The surface this nanobody covers on FKBP1A, a peptidyl-prolyl cis-trans isomerase, is a hollow lined with aromatic side chains and rimmed by loops that mix polar and hydrophobic residues. Every structure and every binding verdict here comes from prediction rather than measurement.

Target sequence: MGVQVETISSGDGRTFPKRGQTCVVHYTGMLEDGKKFDSSRDRNKPFKFTLGKQEVIRGWEEGVAQMSVGQRAKLIISPDYAYGATGHPGIIPPHATLVFDVELLKLE

Starting nanobody: EVQLVESGGGLVQAGESLRLSCAASGSIRGILVMGWYRQPPGKQREGVAAILSMGSIFYAESVKGRFAISKANAKNTVYLQMNSLRPEDTAVYYCKVQTREGDYWGQGTQVTVSS

Here is the predicted structure of the unmutated complex.
Amino acid sequence: MGVQVETISSGDGRTFPKRGQTCVVHYTGMLEDGKKFDSSRDRNKPFKFTLGKQEVIRGWEEGVAQMSVGQRAKLIISPDYAYGATGHPGIIPPHATLVFDVELLKLE
Amino acid sequence: EVQLVESGGGLVQAGESLRLSCAASGSIRGILVMGWYRQPPGKQREGVAAILSMGSIFYAESVKGRFAISKANAKNTVYLQMNSLRPEDTAVYYCKVQTREGDYWGQGTQVTVSS
């Protein structure tokens, strides 16, 4: 189990995030049944995180690291790479597989 | 070891507001979720609000539109602004922080809303 990266649109194929770089992304997060739980696009504000600082779930750390700048991909993330057996009741179900539509806009 | 310190609880009248804060001390890494739970008298602990590291915010249906969660990343602090308080909101409120390595809970702060 882990993260599967399914390309929606190709990136440049050569500029990949490195540990310590800030990734600037747009994302839409969904439960396995397609129910959206959040989107940076709805807020019209890209999300930023620094790779390797454990600021995001493991599925994002490993999944976004495989993406090149400009790429848009579906990340299918098993519970052990997301919020695990516990989840957050009422919000993220226990044992939830998550699906993210992620676009890597740039690195900083 | 990580310690969570809640503050801001108290006794208020219905319709008033309170702001809870929870500061994480110590060396804390890999914060995934910061949130609030509450335990009403004689009932099980229930989730109130959570904010994910990526910014997603969730509320229990009973508090939507009245409560607002926010965080200050530089201070490892999460806040809960509680507006239009009702007697049903009376509970011990607990801060919870989920990390990649484990979960941490605060000691709880009492919120009492009188009619």

Numbering runs sequentially along each chain, without an antibody scheme. Mutations are always in the binder, and the residues they contact belong to the target.

## Candidate 1

Met54Tyr and Ser56Trp are in CDR2, and Gln98Tyr is in CDR3. Met54 sits against the target's Tyr27, Phe47, Trp60 and Phe100, Ser56 hydrogen-bonds to Asp38, and Gln98 grazes Tyr83 and Gly87. As a result of these mutations, predicted affinity is lost relative to the start. No reliable pose emerges; two large rings may crowd CDR2.

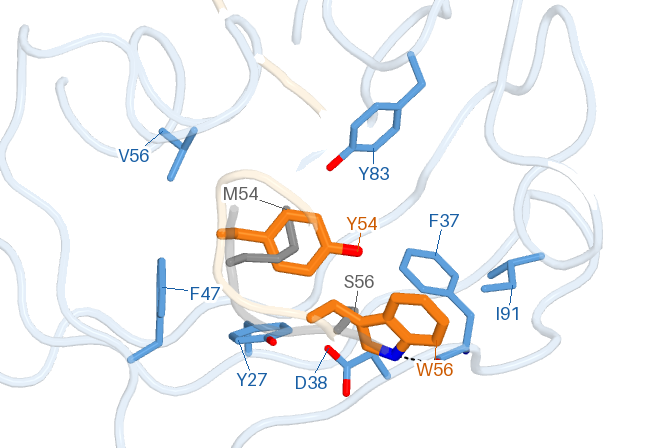
Met54Tyr and Ser56Trp with target Tyr27, Asp38 and Phe47, showing old side chains in gray, new ones in orange and target residues in blue. Here and below, any dashes link polar atoms that lie close in one sampled model; the description keeps to bonds found in a majority of the models.

## Candidate 2

Ile31Leu and Leu32Arg alter CDR1, alongside Leu52Ile in CDR2. Ile31 brushes the target's Gln54 and Glu55, Leu32 rests on Val56 and Ile57, and Leu52 meets Tyr83. Under these mutations, the interface is expected to become weaker. The binder cannot be placed with confidence. A charge on Leu32's hydrophobic patch is one plausible cause.

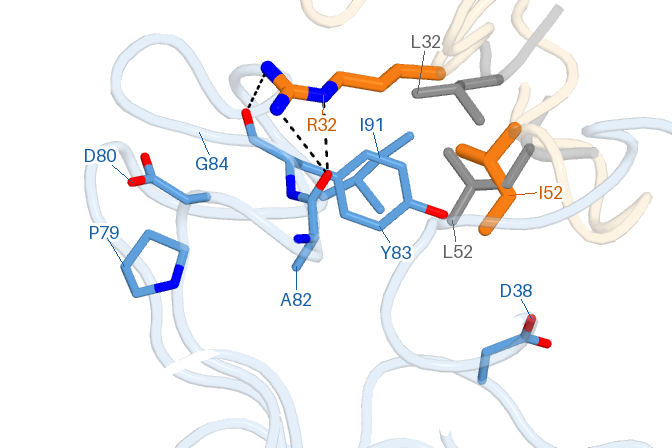
Leu32Arg and Leu52Ile with target Asp38, Ala82, Tyr83 and Ile91.

## Candidate 3

Met54Val shortens the residue in the aromatic pocket. Arg100His replaces a CDR3 arginine lying against the target's Gln54 and the like-charged Arg58. The predicted effect on binding, judged against the best design so far, is neutral, so neither is kept.

Val54 retains Tyr27 and Phe47 but loses Trp60 and Phe100. His100 contacts Gln54 and Ile57 and hydrogen-bonds to the backbone of Gln54 and Val56. Shallower pocket filling may be offset by relief from charge repulsion.

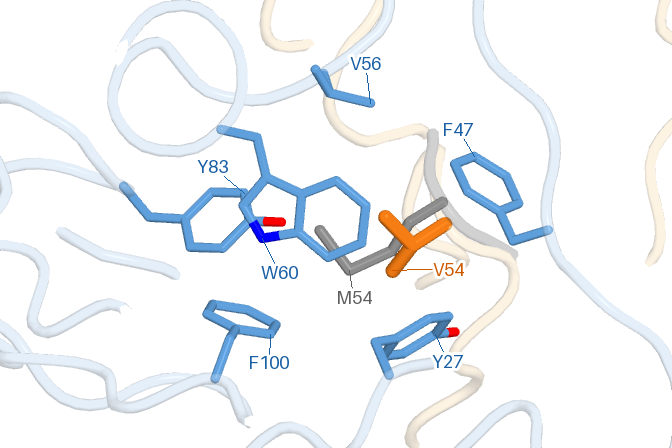
Met54Val with target Tyr27, Phe47, Trp60 and Phe100.

## Candidate 4

This candidate combines Gly55Ala, Ser56Leu and Arg100Asn. Gly55 skims the target's Phe47, Ser56 bonds to Asp38, and Arg100 lies along Gln54 and Arg58. Against the best design so far, it likely loses on predicted binding. There is no dependable pose to inspect, though CDR2 may lack room for the added bulk.

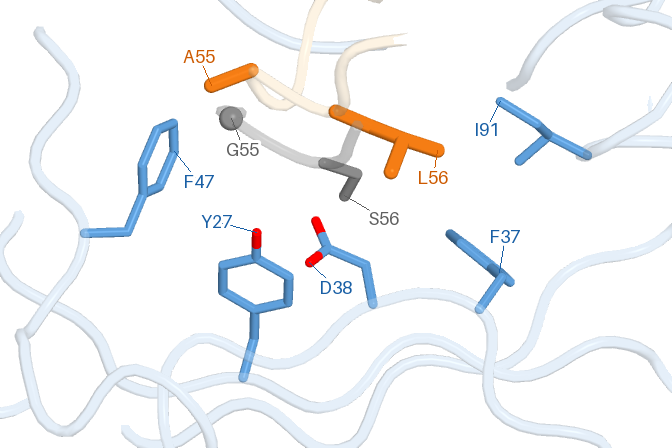
Ser56Leu and Gly55Ala with target Phe37, Asp38 and Phe47.

## Candidate 5

Gly30Gln and Ala50Ser change two peripheral residues: Gly30 just reaches the target's Gln54, and Ala50 just reaches His88 and Ile91. The change is computed to be neutral for binding and is not kept.

Gln30 hydrogen-bonds to Val56's backbone, Ser50 to His88, and Gln98 to Gly87's backbone. However, Leu32 trades Val56 and Ile57 for Tyr83, and Ser53 loses its bond to Glu55's backbone. The gains and losses appear to cancel.

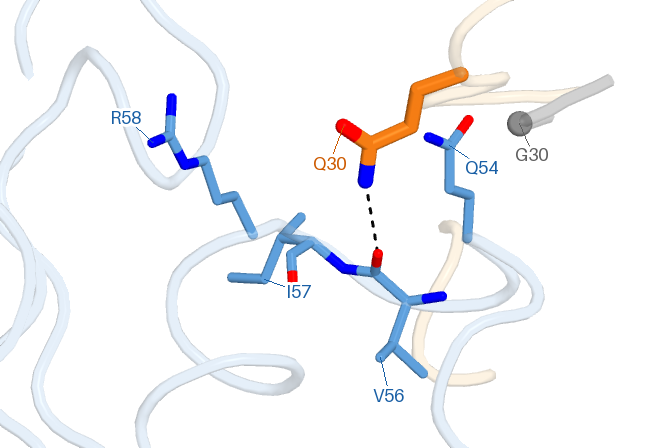
Gly30Gln with target Gln54, Val56, Ile57 and Arg58.

## Candidate 6

Gly30Asp and Arg100Lys both replace residues beside the target's Gln54, with Arg100 also against Arg58. As a result of the pair, modelled affinity falls. No convincing pose is found. Lysine keeps the positive charge near Arg58, but either mutation could be responsible.

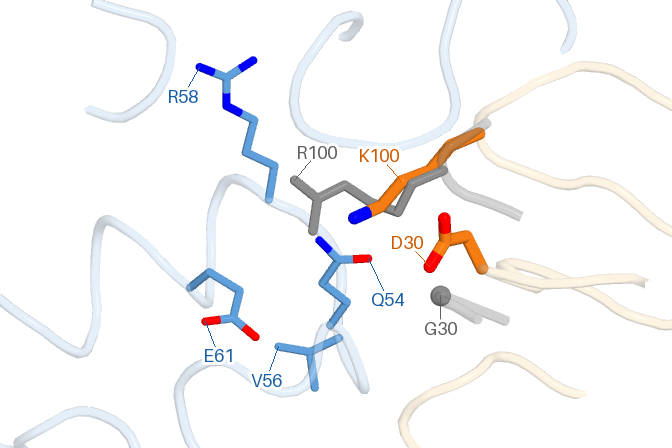
Arg100Lys and Gly30Asp with target Gln54, Val56, Arg58 and Glu61.

## Candidate 7

Met54Asn alone replaces the side chain nestled among the target's Tyr27, Phe47, Trp60 and Phe100. Under this mutation, the interface is predicted to weaken. The pose becomes uncertain, probably because a polar amide is costly to bury and offers the rings little nonpolar surface.

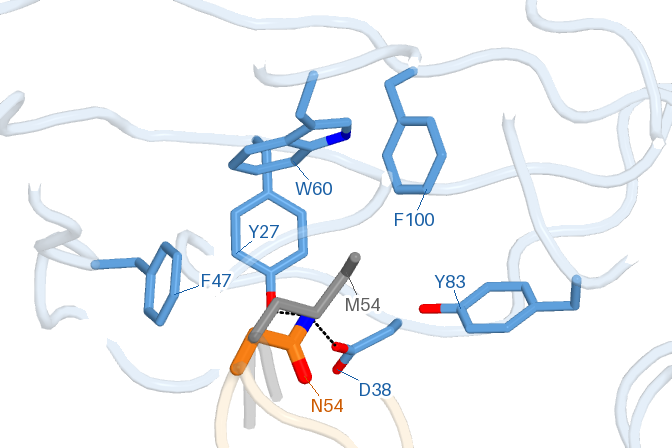
Met54Asn with target Tyr27, Phe47, Trp60 and Phe100.

## Candidate 8

Ser56Gly removes the side chain that touches and hydrogen-bonds to the target's Asp38. Its computed effect on binding is an improvement, making this the best design so far.

Gly56 bonds to Asp38 through its own backbone, and Met54's backbone gains a bond to Arg43. Glycine's small size and flexibility probably let the loop settle against the rim, consistent with the losses of both candidates carrying bulk here.

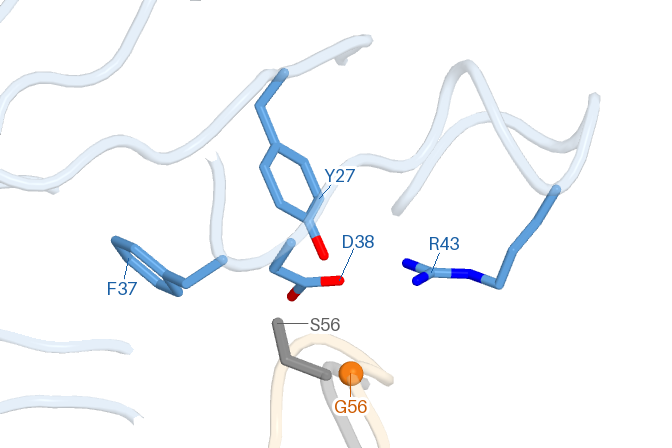
Ser56Gly with target Tyr27, Phe37, Asp38 and Arg43.

## Candidate 9

Leu32Gly is paired with Arg100Lys. Leu32 covers the target's Val56 and Ile57, while Arg100 contacts Gln54 and Arg58 and now bonds to Val56's backbone. Against the best design so far, the pair likely loses by a wide margin on predicted binding. No trustworthy pose remains. Stripping away leucine's hydrophobic contact could explain this, but the lysine has also appeared in an earlier loss.

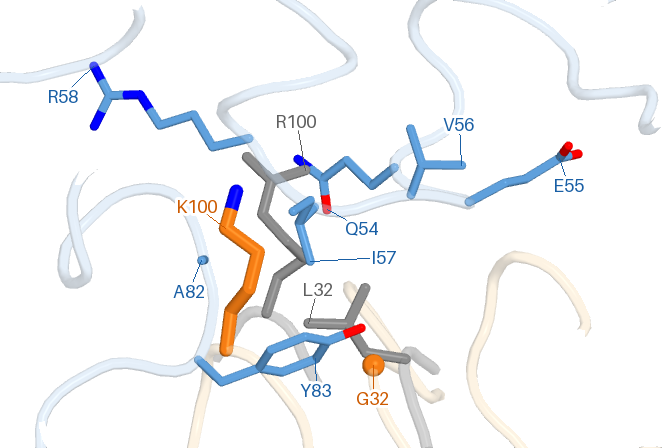
Arg100Lys and Leu32Gly with target Gln54, Val56, Ile57 and Arg58.

## Candidate 10

The mutations are Arg29Thr, Val33Ile and Gln98Lys. Arg29 hydrogen-bonds to the target's Gln54, Val33 leans on Tyr83 and His88, and Gln98 at this stage bonds to His88 and Tyr83's backbone. The change is predicted to help binding, and all three carry forward.

Thr29 hardly reaches Gln54, and Ile33 keeps valine's partners. Lys98 lies along Tyr83 and Gly87, bonding to both backbones and to Thr86. Its long, amine-tipped chain seems well suited to this loop, though its contribution is not isolated.

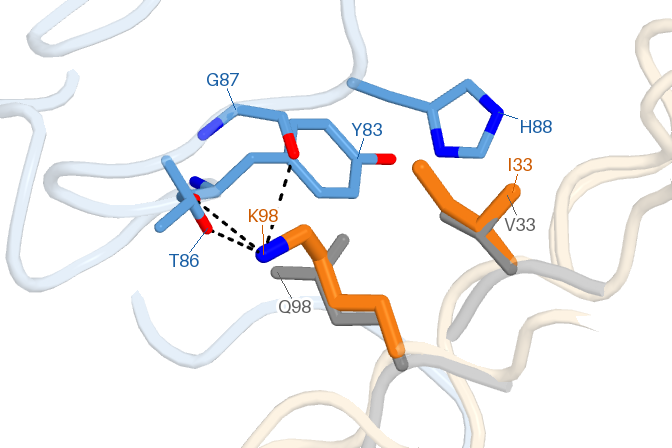
Gln98Lys and Val33Ile with target Tyr83, Thr86, Gly87 and His88.

## Candidate 11

Phe58Trp, Lys98Phe and Gly102Pro come together. The binder's Phe58 rests on the target's Phe37 and Ile91, Lys98 holds the Tyr83 loop, and Gly102 has no lasting contact. As a result of these mutations, affinity is expected to drop.

Trp58 keeps Ile91 and bonds to Gly90's backbone but leaves Phe37. Phe98 only grazes Tyr83, and Pro102 stays clear of the target. Leu52 also loses Asp38, and Arg100 loses Gln54 and its Val56 bond. Giving up lysine's hydrogen bonds is probably part of the cost.

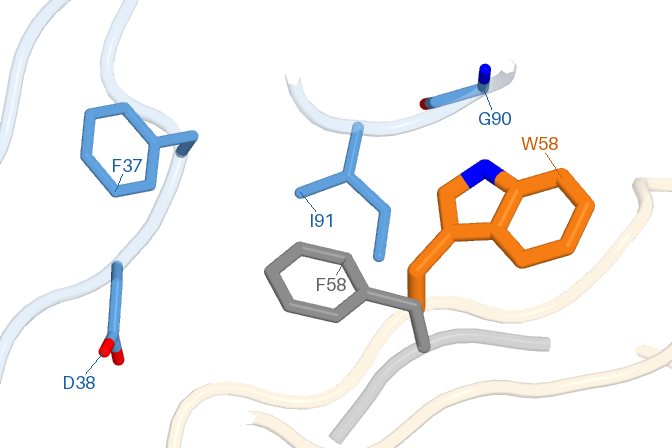
Phe58Trp with target Phe37, Asp38, Gly90 and Ile91.

## Candidate 12

Here the mutations are Ile31Val, Leu52Arg and Lys98Arg. Ile31 brushes the target's Gln54 and Glu55, Leu52 now sits on Phe37 and Asp38, and Lys98 bonds to the Tyr83 loop. Under this combination, the predicted interface becomes much weaker. With no credible pose, I can only guess that arginine is too bulky for one or both sites.

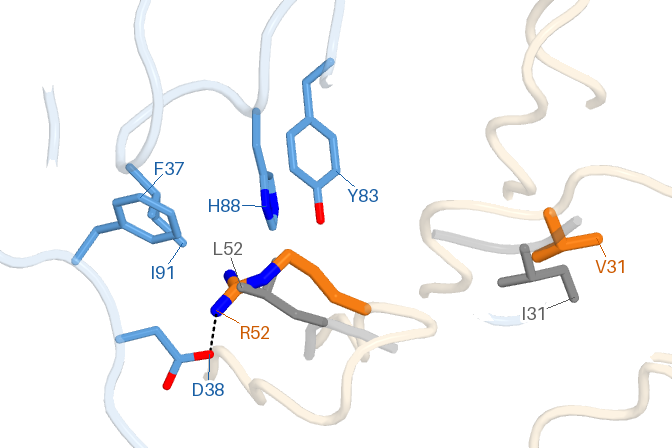
Leu52Arg and Ile31Val with target Phe37, Asp38, Tyr83 and Ile91.

## Candidate 13

Met54Trp alone replaces the methionine that fills the pocket and bonds through its backbone to the target's Tyr27 and Arg43. The modelled effect on binding is a large reduction, and no pose is well supported. A rigid double ring probably cannot fit where flexible methionine does, which also agrees with the earlier tyrosine result.

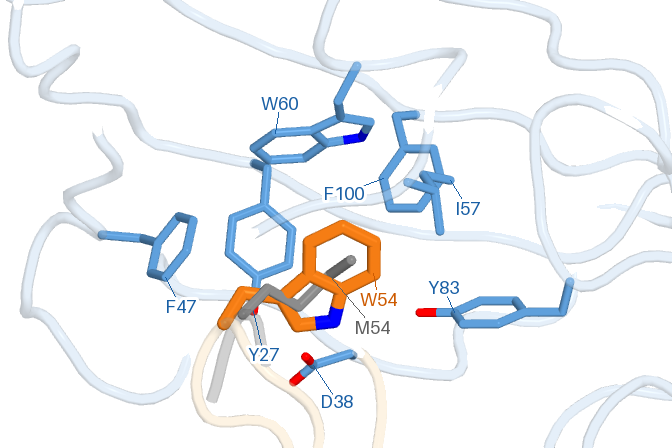
Met54Trp with target Tyr27, Phe47, Trp60 and Phe100.

## Candidate 14

Gly30Asn and Ile31Gln change residues in light contact around the target's Gln54, while Lys98Tyr replaces the lysine bonded to Tyr83, Thr86 and Gly87. Against the best design so far, this likely loses heavily on computed binding.

Asn30 still only grazes Gln54, Gln31 makes no steady contact, and Tyr98 merely rests on Thr86. The binder's Asp103 loses its bond to Thr86, and Leu52 leaves Phe37 and Asp38. Again, a ring seems a poor substitute for lysine.

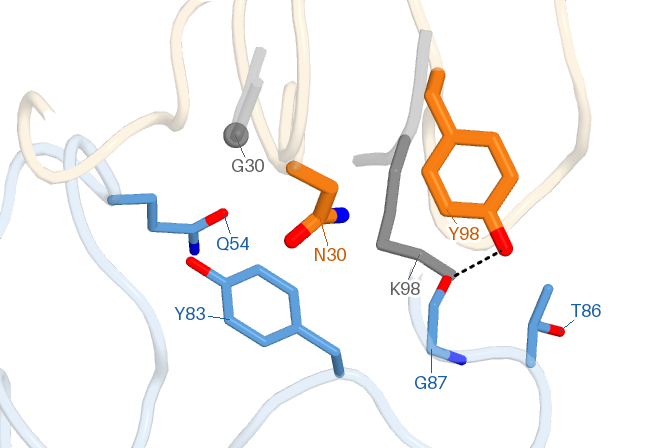
Lys98Tyr and Gly30Asn with target Gln54, Tyr83, Thr86 and Gly87.

## Candidate 15

Met54Thr changes the pocket residue, and Arg100Tyr replaces the arginine touching the target's Gln54, Arg58 and Val56 backbone. The change helps predicted binding, and both mutations join the best design so far.

Thr54 gives up Trp60 and Phe100 but keeps Tyr27, Phe47 and the Arg43 bond, and it hydrogen-bonds to Tyr27 and Asp38, while Gly56 loses its Asp38 bond. Tyr100 spreads over Gln54, Val56, Ile57 and Arg58, bonding to the Val56 and Arg58 backbones. Threonine's methyl and hydroxyl plausibly suit the partly polar pocket mouth, and tyrosine adds surface without charge. Either could account for the gain.

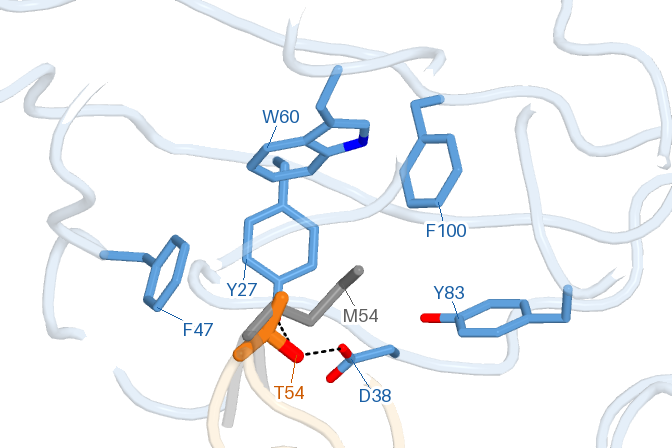
Met54Thr with target Tyr27, Asp38, Phe47 and Trp60.

## Candidate 16

Lys98Gln and Tyr100Ala alter the CDR3 residues that lie on the target's Tyr83 loop and its Gln54 to Arg58 stretch, respectively. As a result, much predicted affinity is lost.

Gln98 keeps only the bond to Tyr83's backbone, Ala100 has no persistent contact, and Asp103 lets go of Thr86. CDR3 appears to lose its grip on both patches at once.

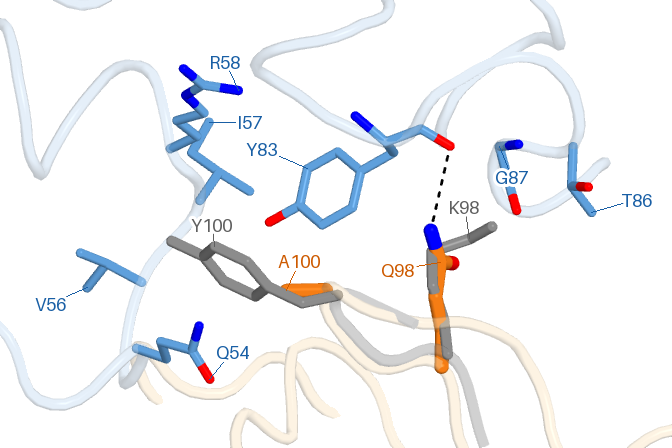
Lys98Gln and Tyr100Ala with target Val56, Arg58, Tyr83 and Thr86.

## Candidate 17

Ser53Gly alone removes a CDR2 serine that hydrogen-bonds to the backbone of the target's Glu55. Under this mutation, the interface is computed to become weaker. Gly53 only skims Phe47, and the bond is gone, suggesting that serine helps pin the loop in place.

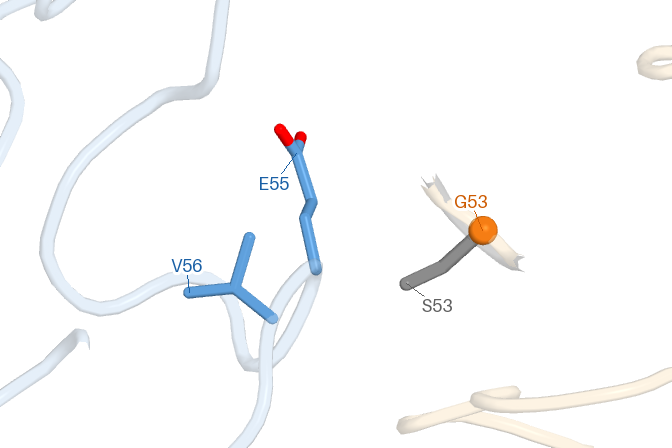
Ser53Gly with target Glu55 and Val56.

## Candidate 18

Leu52Arg, Thr54Asn and Gly56Met all fall in CDR2. Leu52 contacts the target's Phe37 and Asp38, Thr54 engages Tyr27, Asp38, Arg43 and Phe47, and Gly56 lightly touches Asp38 and Arg43. Their expected effect on binding is a steep reduction, with no reliable pose. Each echoes an earlier loss, so all three may contribute.

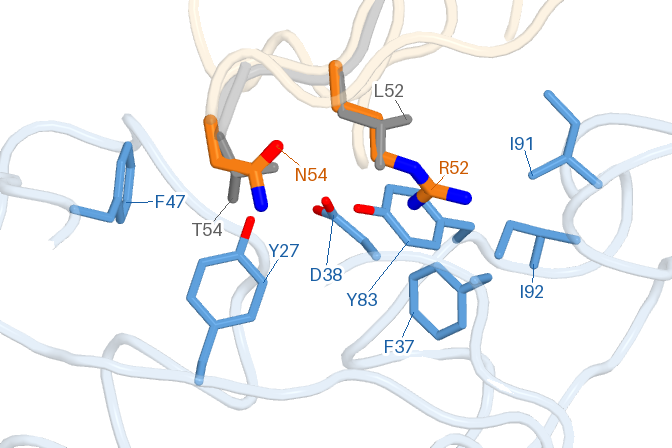
Thr54Asn and Leu52Arg, with the variant laid onto the earlier design's pose, beside target Tyr27, Phe37, Asp38 and Phe47.

## What the target wants

The best design overall is candidate 15, carrying Arg29Thr, Val33Ile, Met54Thr, Ser56Gly, Gln98Lys and Arg100Tyr. It is predicted to bind far better than the start, although confidence in its interface is only moderate.

Final nanobody: EVQLVESGGGLVQAGESLRLSCAASGSITGILIMGWYRQPPGKQREGVAAILSTGGIFYAESVKGRFAISKANAKNTVYLQMNSLRPEDTAVYYCKVKTYEGDYWGQGTQVTVSS

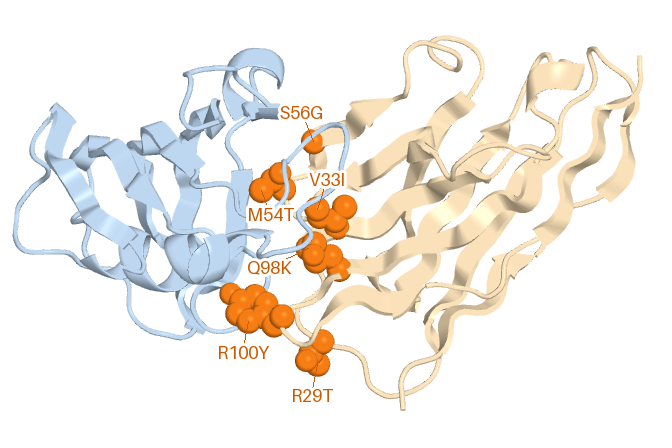
The final complex, with the target pale blue, the binder pale orange and side chains that differ from the start as orange spheres.

The predictions favor a compact CDR2: serine at 53 for the target's Glu55 backbone, glycine at 56, and a modest, at least partly nonpolar side chain at 54, such as threonine facing Tyr27 and Asp38. Single mutations argue against asparagine or tryptophan at 54 and glycine at 53.

Around the pocket, the favored design keeps hydrophobic residues: Leu32 on the target's Val56, Ile57 and Tyr83, Ile33 on Tyr83 and His88, and Leu52 and Phe58 on Phe37. In CDR3, the predictions favor lysine at 98 for the Tyr83 loop, with Asp103 also bonding to Thr86, and an uncharged aromatic at 100 beside the target's Arg58.

On the less certain evidence of combined mutations, they disfavor arginine or glycine at 32, arginine at 52, bulk at 56, rings or arginine at 98, and lysine, asparagine or alanine at 100.